Tuning a helical minibinder against a bacterial STAS/SEC14 domain

Our target is a STAS/SEC14 domain-containing protein from Gammaproteobacteria, possibly one domain of a longer chain. Its site combines the N-terminal stretch, a loop running into a helix, and the exposed face of another helix. The binder has 76 residues and two helices. Every structure and every effect on binding here comes from a model's predictions, with nothing measured.

The target sequence: MDTPTINHTTIGSFEIKINRDRHFAHIIFEGEINIVEINNAYMALMDHSLFKHNMNVCNDYSNALLMVSVPELQEHASVVAQYAKQRGNTYKLAMVSNETFSSAFLGMYKVRISETNVDTEVFGSTKSALRWLER

The starting binder: MKYKLTKDEKEILKKVVKKLEKYIKELWDYILKLKERFKDDGTYNDPESKEEIKEYEQAYKNSKRRKKMYEKDLKQ

This is the structural model for those sequences.
């Protein structure tokens, strides 16, 4: 009988690390993440002193428990559309999850935004995501 | 916003719910196994044993919440 894998659940948070030389932000999520944290991270990136229009981004959920419903994803997509002039609309978005349930859910988000010019991909590891952003 | 789940999204979400059901059963079975093991070796009331059970019980509760959320999405 296999030992089930679990993650310790804490209050949701994020940290933004910007790589100026490679022109991307690495946003590291931890704990239980709902739509409030996702929207807050999106807005915080635009307010970051090192942010630049169309900066590529890795939303790293590898240490997070995503608790986001489908209507909440649509709400976030609407926020992204609302702020596209400030944020940019031609950047790369990497999303990282090593958990089956989150990866499938993130795949649905990729499809929902497929008509935009944001080049979106889901990755199983942080390493592969950051390598893709550096190309 | 009048967005409905597409046929493909419904299929993906149904598969996720089935996988969550299996995972939830595995968590439940493992919690029972831990409790029996700790009773058998006399450590059931130890703080470390209680903490380990609590962690798996929390994962179980979180997974049930997540499944319920997706099931609600499927009914819309």
């Amino acid at each position: 009988m296999d030992t089930p894998t679990i993650n310790h659940t804490t209050i949701g948070s994020f940290e933004i690390k910007i790589n100026r030389d490679r022109h991307f932000a690495h946003i590291i999520f931890e704990g239980e993440i709902n739509i409030v944290e996702i929207n807050n991270a999106y807005m915080a990136l635009m307010d970051h002193s090192l942010f630049k229009h169309n900066m590529n981004v890795c939303n790293d959920y590898s240490n997070a428990l995503l608790m986001v419903s489908v209507p909440e994803l649509q709400e976030h997509a609407s926020v992204v559309a609302q702020y596209a002039k400030q944020r940019g609309n031609t950047y790369k978005l990497a999303m990282v999850s090593n958990e089956t349930f989150s990866s499938a859910f993130l795949g649905m988000y990729k499809v929902r935004i497929s008509e935009t010019n944001v080049d979106t991909e889901v990755f199983g590891s942080t390493k592969s995501a950051l390598r893709w952003l550096e190309r | 916003m009048k967005y409905k789940l597409t046929k493909d999204e419904k299929e993906i979400l149904k598969k996720v719910v089935k996988k969550l059901e299996k995972y939830i059963k595995e968590l439940w079975d493992y919690i029972l196994k831990l409790k029996e093991r700790f009773k058998d070796d006399g450590t059931y009331n130890d703080p470390e044993s209680k903490e380990e059970i609590k962690e798996y019980e929390q994962a179980y509760k979180n997974s049930k919440r997540r499944k319920k959320m997706y099931e609600k999405d499927l009914k819309q």

At the outset, the binder's first helix lies along the target's M108 and F101 and reaches the target's N-terminus. The second helix follows the target's L65 to V70, with salt bridges to the target's E32 and E99. We compare each variant with the best design so far, and mutations always refer to the binder.

We begin with E9N/K19V/Y30E/R65Q, which is expected to weaken binding greatly. The model cannot place this variant with confidence, so we have only the old contacts to go on. The binder's E9 and R65 formed salt bridges with the target's R112 and E32, while K19 leaned on the target's F101 and Y30 on its T3 and P4. Neutralizing two salt bridges is a plausible cause, but we cannot separate the four mutations.

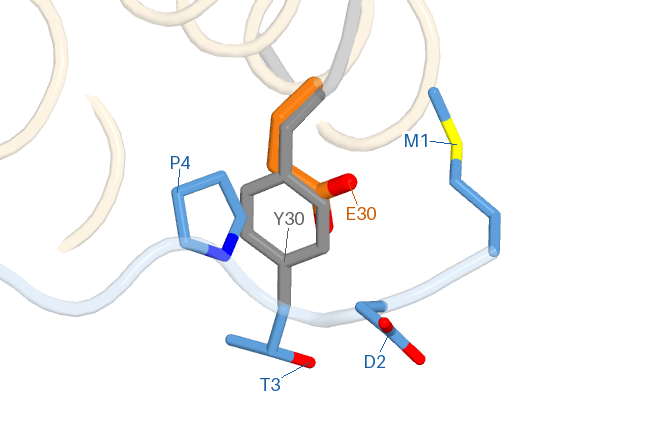
Y30E with the variant laid onto the earlier pose, near target M1 to P4, showing the old side chain in gray, the new in orange and target residues in blue. These views use one predicted model apiece and draw its polar contacts as dashes; only those that persist from model to model count as bonds in the text.

M1K/Y30W probably makes no difference to predicted affinity. The binder's first residue has no lasting contact as either methionine or lysine. At position 30, tryptophan rests against the target's T3 and P4 just as tyrosine did, so the larger ring appears to add little.

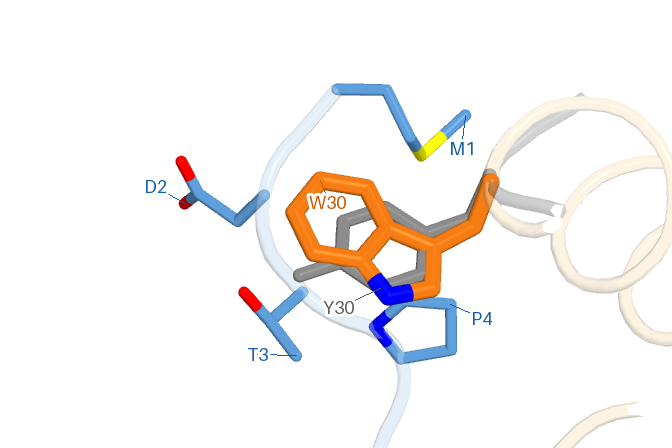
Y30W beside target M1, D2, T3 and P4.

Applied to this binder, Y23N/D73Q yields a much looser predicted complex, with no reliable pose. The binder's Y23 had touched the target's F101 and hydrogen bonded to the backbone of its T5, while D73 had bonded to the backbone of the target's V70. Backbone bonds depend on precise reach, and shortening one side chain while lengthening the other could break both.

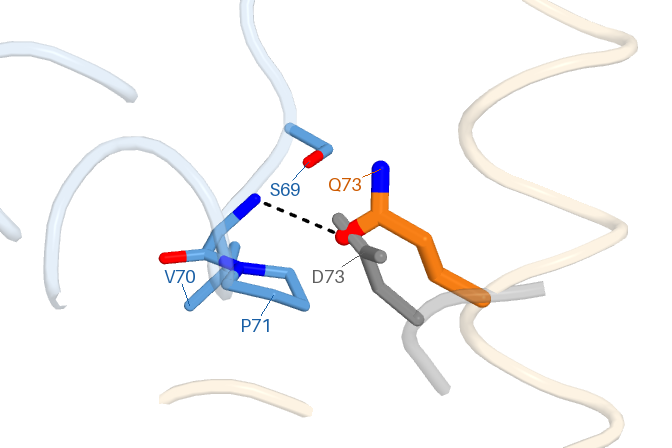
D73Q beside target S69, V70 and P71.

L20Q/L27F/D29E/A59F is expected to weaken the complex. Polar glutamine at position 20 only grazes the target's F101, where leucine had sat against the ring. Positions 27, 29 and 59 lose their respective contacts with the target's P4, M1 and I6, and the binder's Y23 loses its backbone bond. A couple of new contacts around the target's V68 and V70 apparently do not make up for this.

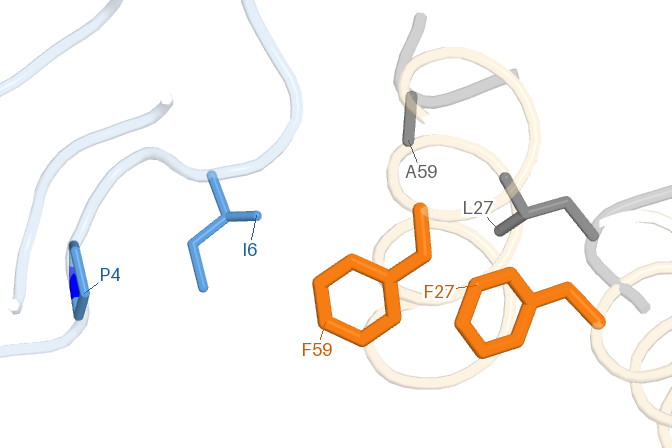
L27F and A59F near target P4 and I6.

K33F is expected to leave binding about as it is. Phenylalanine touches the target's M1, as lysine did, and the binder's Y30 now touches it too. Chain ends are often mobile, which may be why a more hydrophobic partner gains nothing clear.

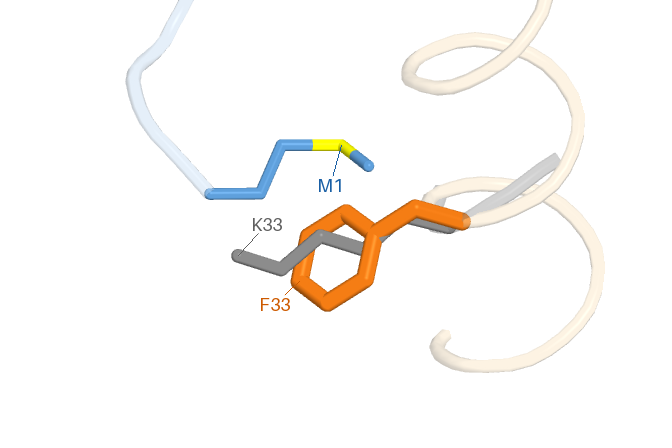
K33F beside target M1.

For Y3F/L13S/R66Q/Y70L, the prediction is little change in affinity. F3 keeps the target's Q74 and trades its R112 for P71, while position 13 remains marginal. Q66 gives up the salt bridge to the target's E99 and the hydrogen bond to S102, but still bonds to the L66 backbone and lies against M67 and F101. L70 shifts from the target's F105 to F101. In this combination, then, position 66 can do without a positive charge.

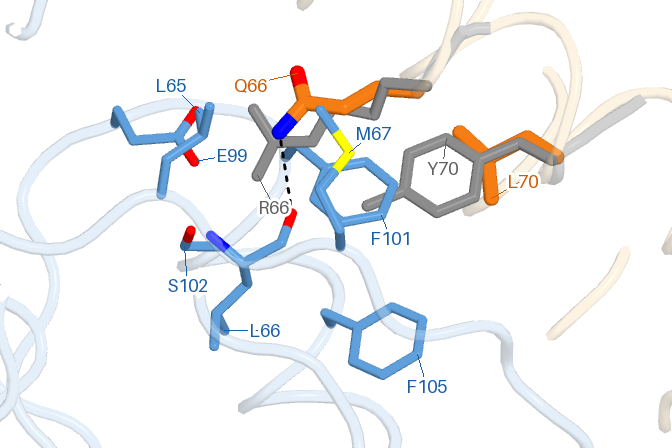
R66Q and Y70L among target L65 to M67, E99, F101, S102 and F105.

Y23K gives a binder predicted to be roughly equivalent to the best so far, which is still the starting design. Lysine loses the ring's contact with the target's F101, but keeps the bond to the T5 backbone and adds another to T5 itself. A long hydrogen bond donor seems able to stand in for tyrosine, where the earlier asparagine may have been too short.

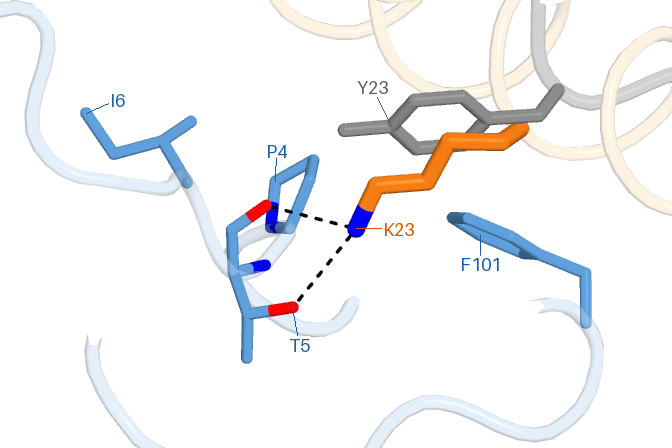
Y23K near target P4, T5, I6 and F101.

V16Y/Y56E/R65M/D73Q is expected to weaken the complex severely, and no dependable pose emerges. A bulky ring replaces the valine against the target's F101, and a charge replaces the ring on its P4 and I6. The salt bridge to the target's E32 becomes impossible, and the side chain bonding to its V70 backbone changes. Both R65 and D73 have now been replaced in two large predicted losses, though never alone.

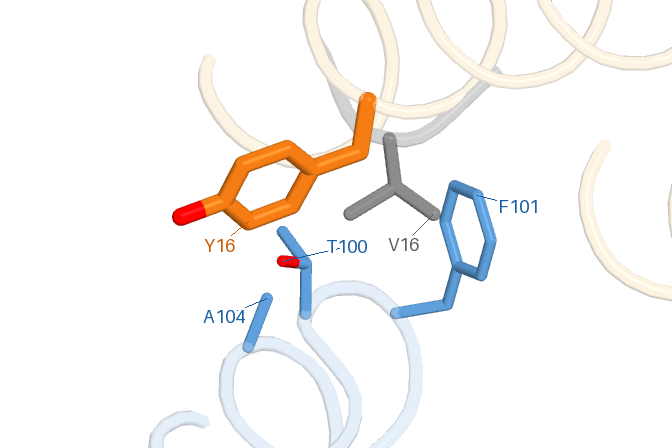
V16Y with the variant laid onto the earlier pose, near target T100, F101 and A104.

Y3Q/L20V should leave predicted binding much the same. Tyrosine lay against the target's Q74 and R112, and glutamine hydrogen bonds to R112 instead. V20 retains the contact with the target's F101, suggesting that a smaller hydrophobic residue suffices. Meanwhile the binder's V16 slips from the target's F101 to A104.

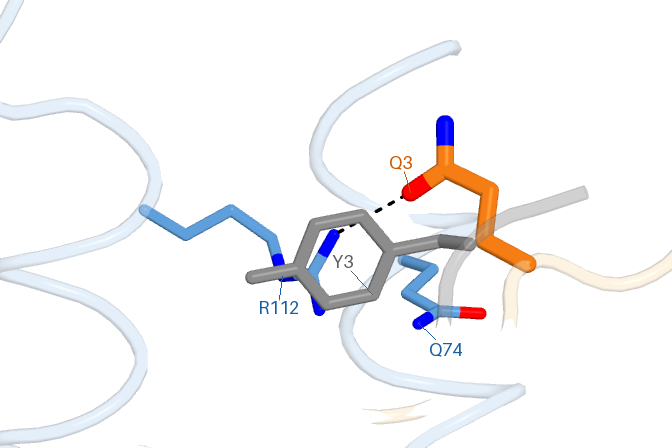
Y3Q beside target Q74 and R112.

V16I brings a predicted gain in affinity. Valine touched the target's F101, and isoleucine reaches both F101 and A104. The extra carbon likely fills a little space against this hydrophobic helix face without the bulk of a ring. We carry V16I forward in the best design so far.

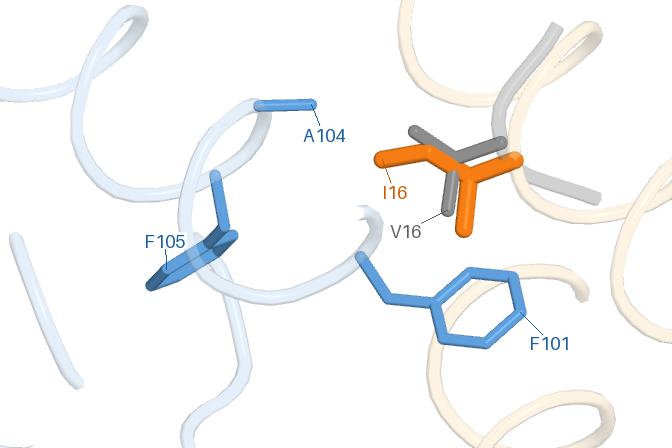
V16I against target F101, A104 and F105.

R66E, applied to that design, yields a far looser binder in the model. Arginine paired with the target's E99, hydrogen bonded to S102 and the L66 backbone, and lay against M67 and F101. Glutamate keeps only M67. Since neutral glutamine was tolerated in an earlier combination, the likely trouble is a negative charge near the target's E99, together with the loss of a donor for the backbone bond.

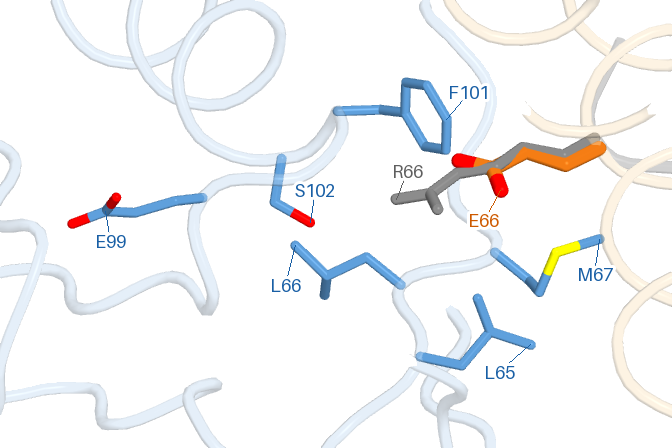
R66E among target L65 to M67, E99, F101 and S102.

D8F/Y30K is expected to strengthen the complex. Aspartate at position 8 had no stable partner, whereas phenylalanine settles onto the target's M108 and V111. K30 gives up tyrosine's contacts with the target's D2, T3 and P4 and touches M1 instead, and the binder also loses some contact with the target's I6 and F101. The newly covered hydrophobic patch is the likelier source of the gain, though neither mutation is tested alone. Both join the best design so far.

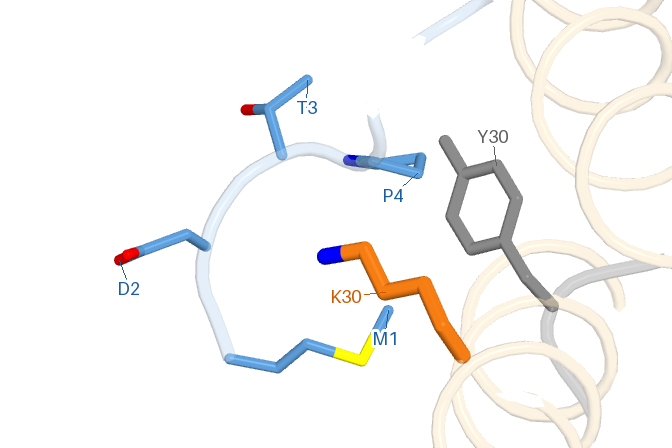
Y30K near target M1, D2, T3 and P4.

F8K/R65Y/R66L/Y70L is expected to weaken binding sharply, and the model finds no convincing placement. The variant removes the rings that met the target's M108, V111 and F105, along with the arginines that paired with its E32 and E99. Unlike glutamine, leucine at position 66 cannot bond to the target's backbone either. Any of these losses could contribute.

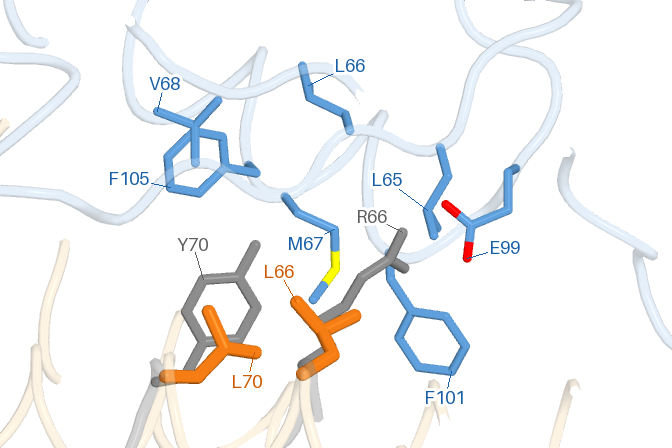
R66L and Y70L with the variant laid onto the earlier pose, near target L65 to V68, E99, F101 and F105.

With Y3N/M69T, we see a predicted loss of affinity. Y3 had come to cover the target's V70, P71, Q74 and R112, and asparagine just brushes Q74. M69 stretched across the target's M67, V68 and S69, and threonine reaches only S69. Both replacements look too short, although the earlier tolerance of glutamine at position 3 casts some suspicion on M69T.

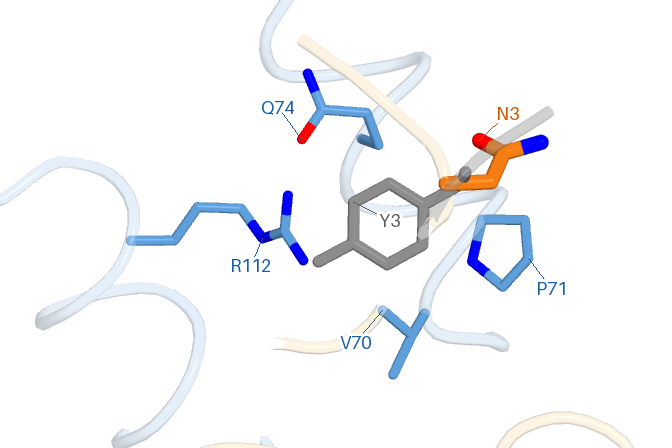
Y3N near target V70, P71, Q74 and R112.

F8Y/I16A/E26H/I53V yields a binder predicted to be about equal to the best so far. Y8 covers the target's M108 and V111, so either ring seems to serve. A16 loses the target's A104 and scarcely reaches F101, H26 lets go of the target's M1, and position 53 stays off the interface. Given the earlier predicted gain from isoleucine, the contacts do not explain why alanine costs so little here.

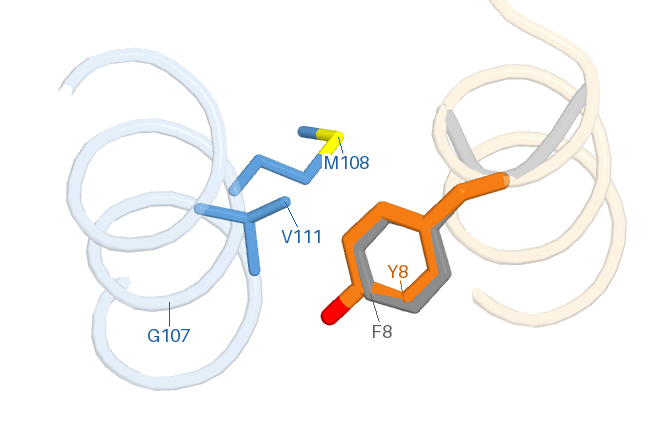
F8Y beside target G107, M108 and V111.

K54R is expected to leave the complex essentially unchanged. Neither side chain holds a steady contact with the target, and the charge is conserved, so there is little to gain or lose.

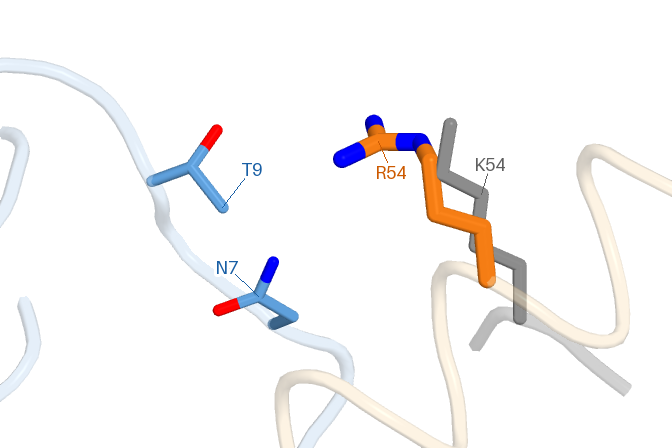
K54R with target N7 and T9.

Y3F/I12V/K19G/K72R is expected to improve binding. F3 stays on the target's V70, P71 and Q74 but leaves R112. V12 adds the target's A104 to M108, and the binder's I16 now spans the target's F101, A104 and F105. Position 19 remains barely in touch, position 72 makes no contact, and the binder's R66 loses its backbone bond. Smaller side chains may let the first helix sit more snugly, but no single mutation can take the credit. All four go into the best design so far.

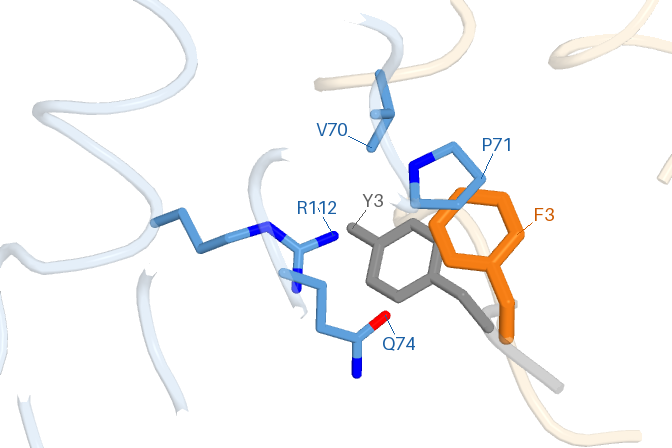
Y3F near target V70, P71, Q74 and R112.

F3E appears roughly neutral for predicted affinity. Glutamate abandons the ring's contacts with the target's V70, P71 and Q74 and forms a salt bridge with its R112. This edge of the site seems to accept charge pairing in exchange for hydrophobic contact, and we keep F3.

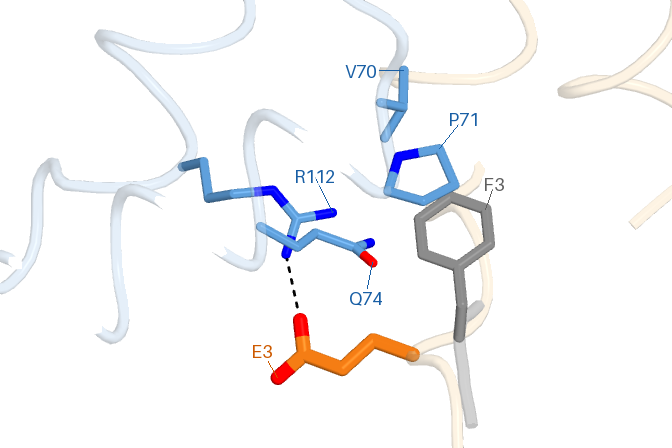
F3E near target V70, P71, Q74 and R112.

E55P/Y70E yields a looser binder in the prediction. Where glutamate hardly reached the target's P4, proline touches its T3, P4 and I6, but proline can also distort a helix. E70 only skims the target's V68 and F105, losing the contact tyrosine made with the F105 ring. Helix strain, a charge beside a hydrophobic surface, or both could outweigh the added contacts.

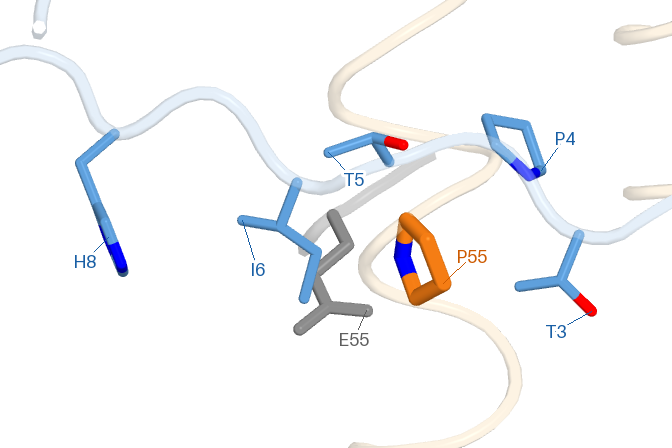
E55P near target T3 to I6 and H8.

The best design overall carries Y3F/D8F/I12V/V16I/K19G/Y30K/K72R. It is predicted to bind far better than the start, with a confidently modelled interface.

Its sequence: MKFKLTKFEKEVLKKIVKGLEKYIKELWDKILKLKERFKDDGTYNDPESKEEIKEYEQAYKNSKRRKKMYERDLKQ

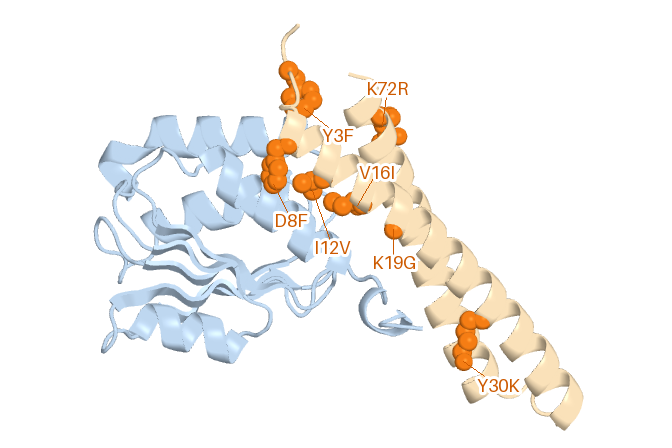
The final complex, with the target in pale blue, the binder in pale orange and side chains that differ from the start as orange spheres.

So what does this target want? The predictions favor hydrophobic coverage of its helix face from F101 to V111. On the binder, that means an aromatic ring at position 8 and modest aliphatic side chains at 12, 16 and 20, with isoleucine preferred to valine at 16. They also favor an uncharged, hydrophobic residue at binder position 70 and a long methionine at 69 across the target's M67 to S69.

Around that core, they favor keeping the binder's E9, R65 and R66 opposite the target's R112, E32 and E99, and D73 at the target's V70 backbone, although only R66 is tested alone. Binder position 3 accepts a ring or a polar side chain long enough to reach the target's R112, and position 23 accepts tyrosine or lysine. Extra hydrophobic bulk facing the target's N-terminus brings no predicted benefit.

The clearest thing to avoid is a negative charge at binder position 66. With less certainty, since the mutations come in groups, the predictions also argue against polar residues at binder positions 20 and 70, a large ring at 16, a short side chain at 69, proline at 55, and removing several salt bridges at once.